Researcher: The target is a KTSC domain-containing protein from Solirubrobacter, or possibly one domain of it: MKRVEWQPCSSAAIDRYRYRAGALEIVFADSDEYYTFPCSEMLYEEFLVAPSKGRFVNGVLKPHAETLGWTPTPKPL

The starting nanobody, numbered sequentially along its chain, is: DVQLQASGGGSVQAGGSLRLSCVASQNLSPNTPMGWYRQVPGSQRERVALIRNGNTHYAGSVEGRFTISRDNAKNSIYLQMNNLKPEDSAVYYCRANPGGGYWGQGTQVTVSS

Computed backbone of the complex, before any changes:
């Protein structure tokens, strides 16, 4: 079983992220918790090359989760 | 239906350079994410580099050595691979994501010590 490691992020809003199995996990800046967003492989590619990853979360990932009835709940690292 | 034709692979000594090219069969918007993945037999494909509207993403193992670029007029992307290492040996696949994911057939890169 392959481990998926956290990827560092140079965003002011996001500290690091990790993608696995249709989900994007995000640790926001100054946080010791992570949130999970439903995210297809294709949407993840868009995230990776977004001009602002912070705005992508707020403008794309959060609304996408809402349309699926998903309520992100923080989890401890 | 998008077809992607990758080329430019070959054999090179460690420390050398290669440039991969990928041509799409249709005009793709600059907003279409495109990129390069690679695969060694027995392993899953690894994301190497992505590009969209000039924004790029690289795998940590290739950052600083590989450069992805795009020529929208030619419907092409390129991967300039410098300071090649034996661990870069793989089949390199071109990918485009215009709302559905498409793959090229791949081009072999072999780096000898």
């Amino acid at each position: 079983m392959k481990r998926v490691e956290w990827q560092p992020c140079s965003s002011a809003a996001i500290d690091r992220y990790r993608y696995r199995a249709g989900a994007l996990e995000i640790v926001f800046a100054d946080s010791d918790e992570y949130y999970t967003f439903p995210c297809s492989e294709m949407l993840y590619e868009e995230f990776l090359v977004a001009p602002s990853k912070g705005r992508f979360v707020n403008g794309v990932l959060k609304p996408h989760a809402e349309t699926l009835g998903w309520t992100p709940t923080p989890k401890p690292l | 239906d998008v077809q992607l034709q990758a080329s430019g692979g070959g054999s090179v000594q460690a420390g050398g350079s290669l440039r991969l090219s990928c041509v799409a069969s249709q005009n793709l918007s600059p907003n279409t994410p495109m990129g390069w993945y690679r695969q060694v037999p027995g392993s899953q494909r690894e994301r190497v580099a992505l590009i969209r509207n000039g924004n790029t993403h690289y795998a940590g193992s290739v950052e600083g050595r590989f450069t992805i670029s795009r020529d929208n007029a030619k419907n092409s992307i390129y991967l300039q691979m410098n300071n090649l290492k034996p661990e870069d040996s793989a089949v390199y696949y071109c990918r485009a994501n215009p709302g559905g994911g498409y793959w090229g057939q791949g081009t072999q890169v072999t780096v000898s010590s």

Modeller: Every structure and binding outcome here is a prediction from a modelled interface, not a measurement.

Researcher: What does the first trial, N55K in the binder's CDR2, do?

Modeller: It is predicted to bind much more weakly than the starting design. N55 rests against the target's V49, and with lysine there no reliable bound arrangement emerges. A long, charged side chain may be a poor neighbour for that valine. The starting design stays as the incumbent, the best so far and the base for the next change.

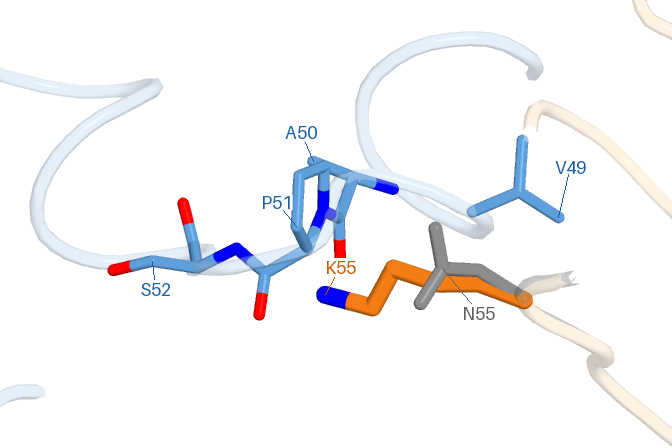
N55K laid onto the earlier pose near target V49 and P51, with the old side chain gray, the new one orange and target residues blue. Here and below, any dashes link polar atoms that lie close in one sampled model; the discussion ignores those that don't recur across predictions.

Researcher: How about P33W/G100Q, in CDR1 and CDR3?

Modeller: That pair is predicted to bind more weakly. P33 only grazes the target's E46, whereas tryptophan lies against target E45. Glutamine loses G100's faint contact with target M42. Elsewhere in the binder, R47 takes over R95's packing and salt bridge with E45, and N97 loses its hydrogen bond to the M42 backbone. That lost bond may matter, but the two changes can't be judged separately.

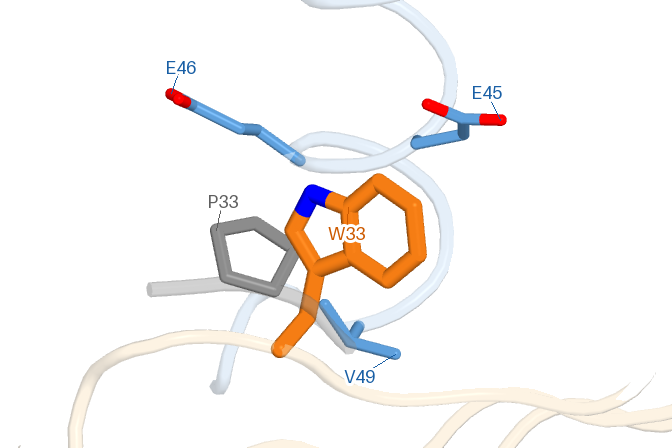
P33W beside target E45, E46 and V49.

Researcher: What happens with R52L/N55L, both in CDR2?

Modeller: Predicted binding is far weaker. Both original residues touch the target's V49, and the variant has no dependable placement on the target. Leucine would seem a natural partner for valine, so I infer that greasiness alone isn't enough and the loop's shape may matter too.

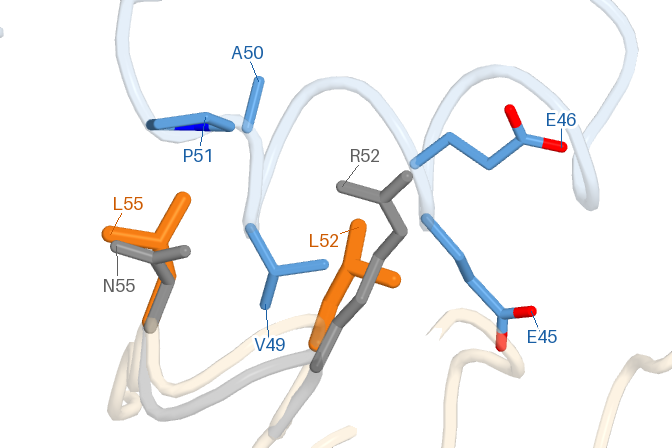
R52L/N55L laid onto the earlier pose near target E46, V49 and P51.

Researcher: And L50F/N55L, in the same loop?

Modeller: This too is predicted to bind much more weakly. The binder's L50 nestles against target E45, L48 and V49, while N55 meets V49. After the changes, the modelled complex is too uncertain to read. A rigid ring might not fit the leucine's space, though N55L could equally be responsible.

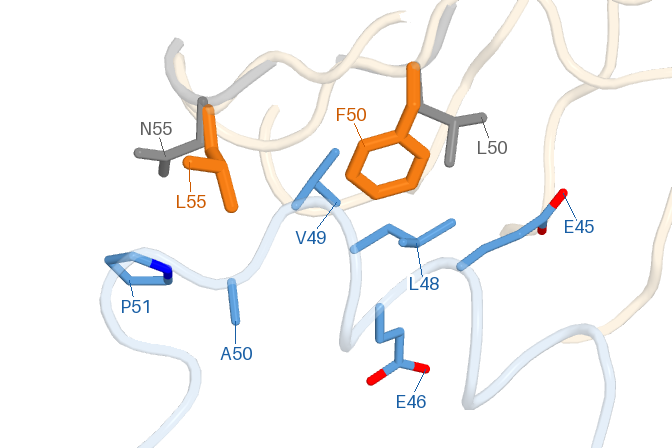
L50F/N55L laid onto the earlier pose near target E45, L48 and V49.

Researcher: What does N97L/G99S do in CDR3?

Modeller: The variant is expected to bind more weakly. N97 lies against the target's M42 and hydrogen-bonds to both its backbone and target E45. Leucine touches E45, but its side chain can't form those bonds. Serine loses G99's light touch on M42. The binder's P98 now meets M42, and R47 again replaces R95 at E45. Losing the asparagine's bonds is a plausible cost, although this trial doesn't isolate it.

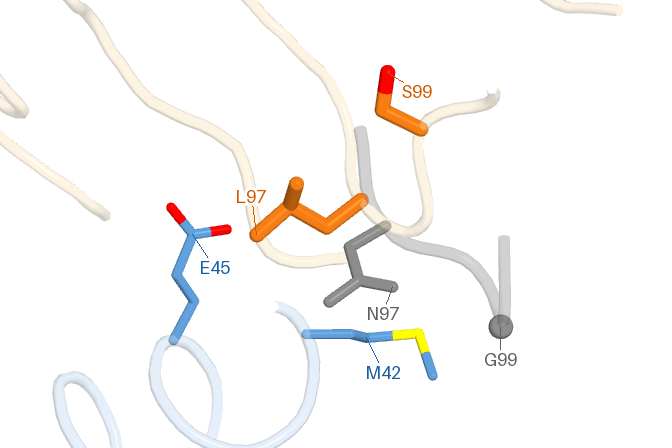
N97L/G99S beside target M42 and E45.

Researcher: What about I51L alone, in CDR2?

Modeller: It is predicted to bind far more weakly. I51 only brushes the target's V49, yet leucine leaves no credible bound pose. The contacts don't explain this. Perhaps isoleucine's branching near the backbone helps hold the neighbouring binder residues in place.

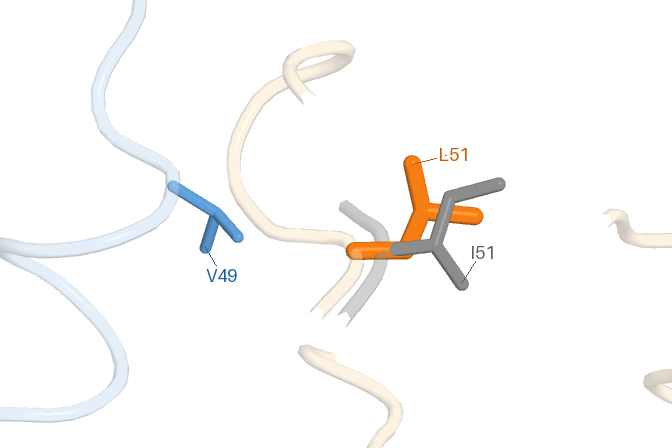
I51L laid onto the earlier pose near target V49.

Researcher: How does H57Y, also in CDR2, fare?

Modeller: The prediction is much weaker binding. H57 sits against the target's L48, and with tyrosine the binder can't be placed with confidence. The larger ring and its hydroxyl may need more room than this spot offers.

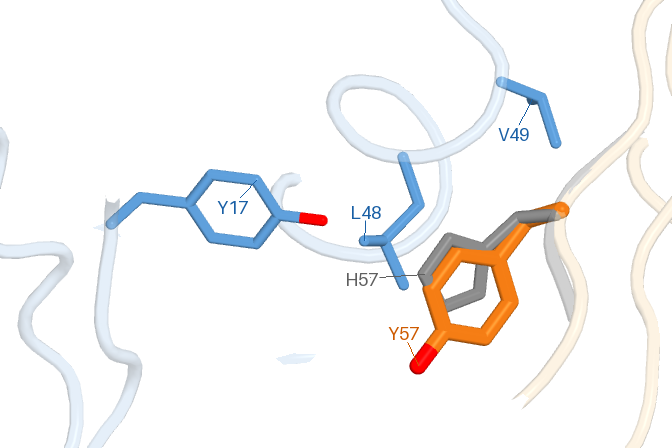
H57Y with target Y17, L48 and V49.

Researcher: And T56L/G100I, in CDR2 and CDR3?

Modeller: Together they are predicted to bind much more weakly. T56 skims the target's V49 and G100 skims its M42, and the variant has no trustworthy pose. Such marginal contacts say little about why. Glycine permits backbone shapes that isoleucine resists, which could matter, but either change may be responsible.

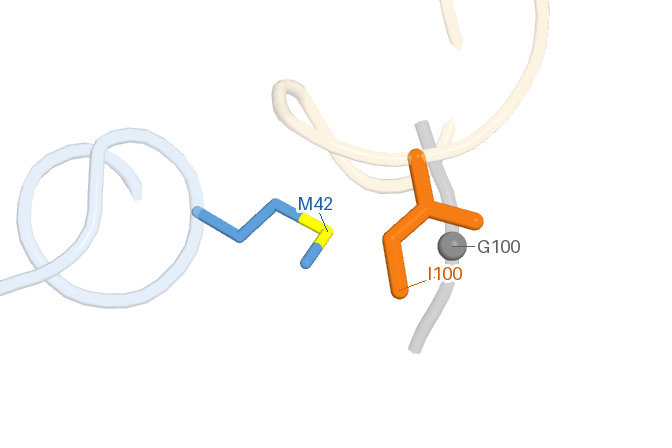
G100I laid onto the earlier pose near target M42.

Researcher: What comes of H57F/N97L?

Modeller: This variant is predicted to bind more weakly. Phenylalanine keeps H57's contact with the target's L48. L97 again touches target E45 without the asparagine's hydrogen bonds, while binder P98 meets target M42 and R47 displaces R95 at E45. A pose survives here, unlike with H57Y, so tyrosine's hydroxyl may be harder to accommodate than the ring. N97L clouds that comparison, however.

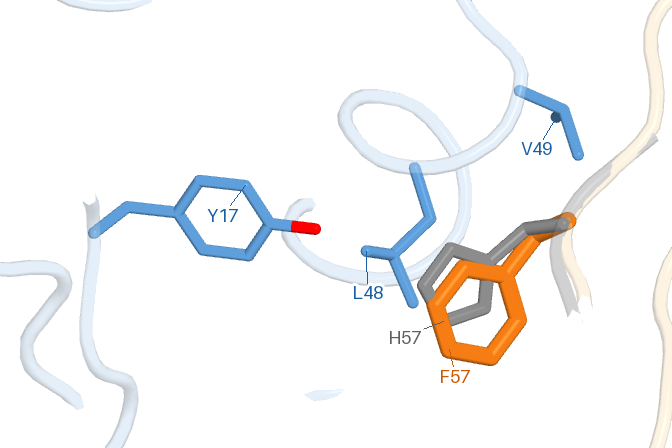
H57F beside target Y17, L48 and V49.

Researcher: What about P33G/L50K?

Modeller: In the prediction it binds far more weakly. P33's slight contact with target E46 and L50's packing on target E45, L48 and V49 give way to an unresolved complex. Lysine might pair with glutamate, but it would also bring charge against two hydrophobic side chains, and glycine could loosen CDR1. Their effects can't be separated.

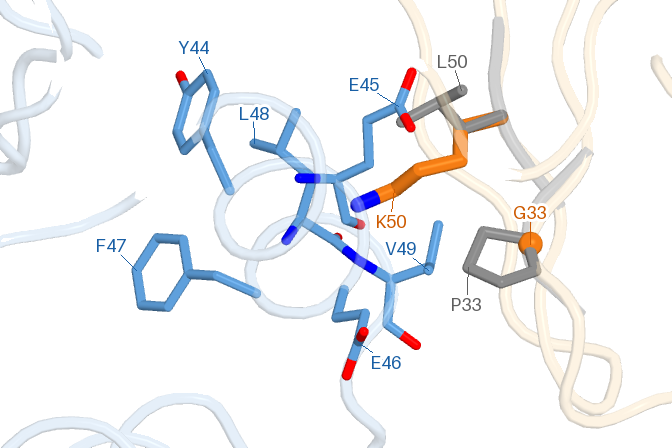
P33G/L50K laid onto the earlier pose near target E45, E46, L48 and V49.

Researcher: What does R95P do in CDR3?

Modeller: It is predicted to bind much more weakly. R95 lies along the target's E45 and forms a salt bridge with it, and the proline variant finds no convincing pose. Proline removes the positive charge and constrains the backbone, either of which could be costly.

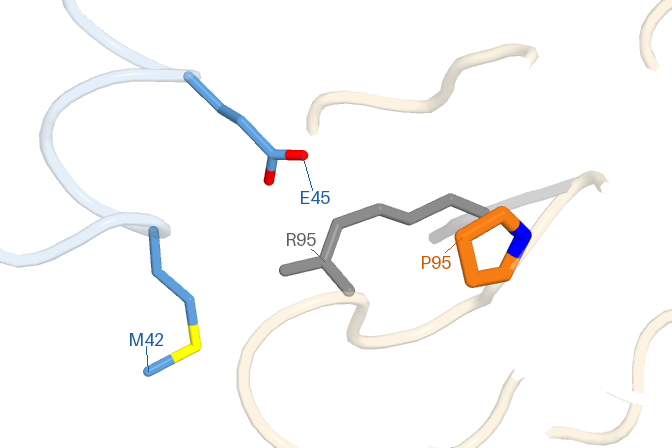
R95P laid onto the earlier pose near target M42 and E45.

Researcher: And R95M at the same position?

Modeller: Again, predicted binding is far weaker, with no reliable complex. Methionine is long and flexible but can't reproduce the salt bridge to target E45. This suggests that proline's rigidity isn't the whole story, and that arginine's charged tip matters in this design.

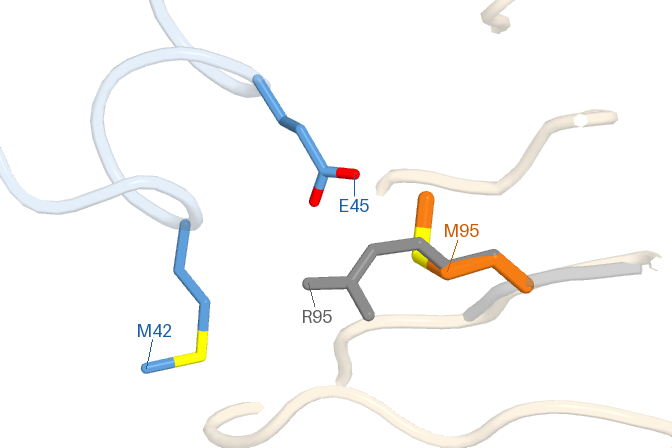
R95M laid onto the earlier pose near target M42 and E45.

Researcher: How does T56I/P98L, in CDR2 and CDR3, turn out?

Modeller: It is predicted to bind more tightly, and it replaces the starting design as the incumbent. Isoleucine just brushes the target's V49, as threonine does, and neither proline nor leucine at 98 holds a lasting contact with the target. The contacts therefore don't account for the gain. A subtle shift in loop shape is possible, but neither change can take the credit alone.

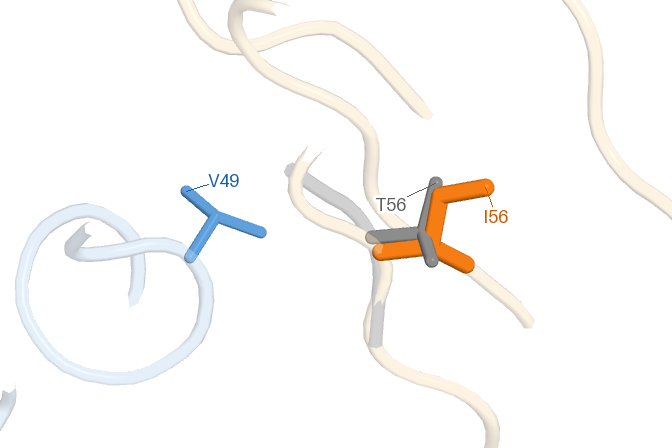
T56I beside target V49.

Researcher: Starting from that incumbent, what does I56D do?

Modeller: It is predicted to bind more weakly, so isoleucine stays. Both side chains make only glancing contact with the target's V49. Aspartate may be disfavoured because it brings negative charge toward a surface that is hydrophobic and already acidic.

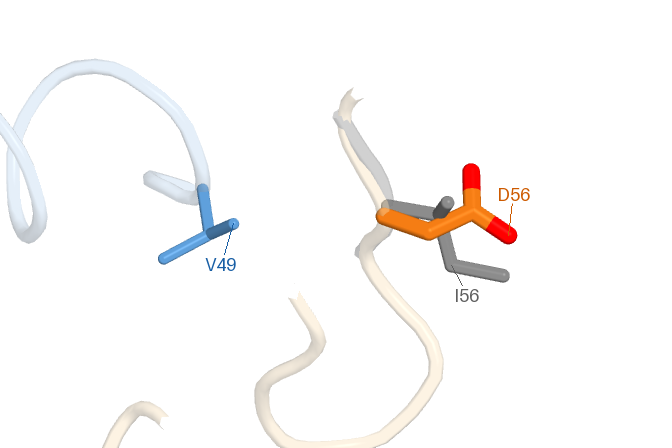
I56D beside target V49.

Researcher: What about L50H?

Modeller: The model has it binding much more weakly. Leucine's contacts with target E45, L48 and V49 have no dependable counterpart with histidine. This change stands alone, so it points directly to position 50. Along with the phenylalanine and lysine variants, it suggests a site suited to a compact, aliphatic side chain.

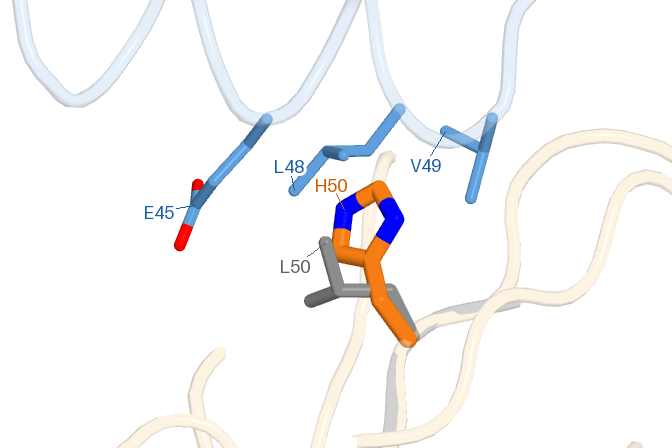
L50H laid onto the earlier pose near target E45, L48 and V49.

Researcher: And P33I, in CDR1?

Modeller: That is predicted to bind more tightly and becomes the incumbent. In the preceding incumbent P33 rests on the target's V49, and isoleucine keeps that contact while adding E45 and E46. Its branched side chain probably covers the valine and the glutamates' carbon stems more fully. Binder R47 also takes over R95's packing and salt bridge at E45. That handover occurs in weaker variants too, so by itself it signals neither gain nor loss.

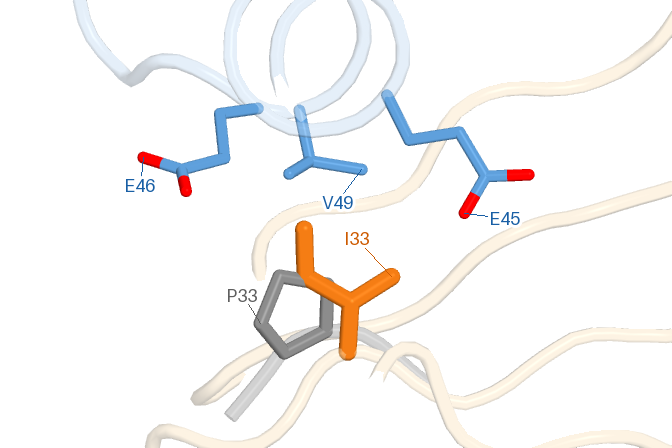
P33I beside target E45, E46 and V49.

Researcher: Which design is best overall?

Modeller: The one carrying P33I/T56I/P98L, which has a confidently modelled interface and is predicted to bind much more tightly than the start: DVQLQASGGGSVQAGGSLRLSCVASQNLSPNTIMGWYRQVPGSQRERVALIRNGNIHYAGSVEGRFTISRDNAKNSIYLQMNNLKPEDSAVYYCRANLGGGYWGQGTQVTVSS

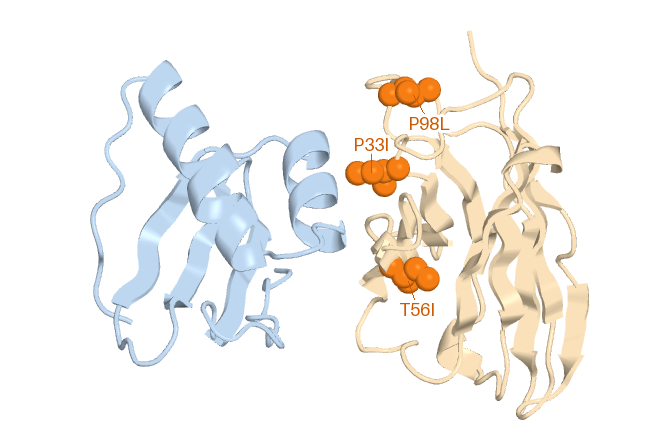
The whole final complex, with the target pale blue, the binder pale orange and side chains that differ from the start as orange spheres.

Researcher: So what does this target want from a binder?

Modeller: The predictions favor a close fit along the target's helical stretch from E41 to V49, combining hydrophobic packing with polar partners for its glutamates. In the binder, aliphatic I33 and L50 cover E45 and V49, with L50 and H57 against L48, and R52 and N55 also against V49. The binder's framework contributes too: R47 forms salt bridges with E41 and E45 and lies on Y44 and L48, Y37 hydrogen-bonds to E45, and Q44 touches target K2. Binder N97 supplies hydrogen bonds to E45 and the M42 backbone.

They also favor keeping the binder's I51 and the I56/L98 pair, despite little direct contact. R95 is worth retaining because both replacements are predicted to weaken the starting design greatly, although its salt bridge is absent from the final one. The changes to avoid are histidine at 50, leucine at 51, lysine at 55, aspartate at 56 and tyrosine at 57. Other bulky or charged residues at 50, and leucine at 55 or 97, look unfavourable too, though they appear only alongside other changes.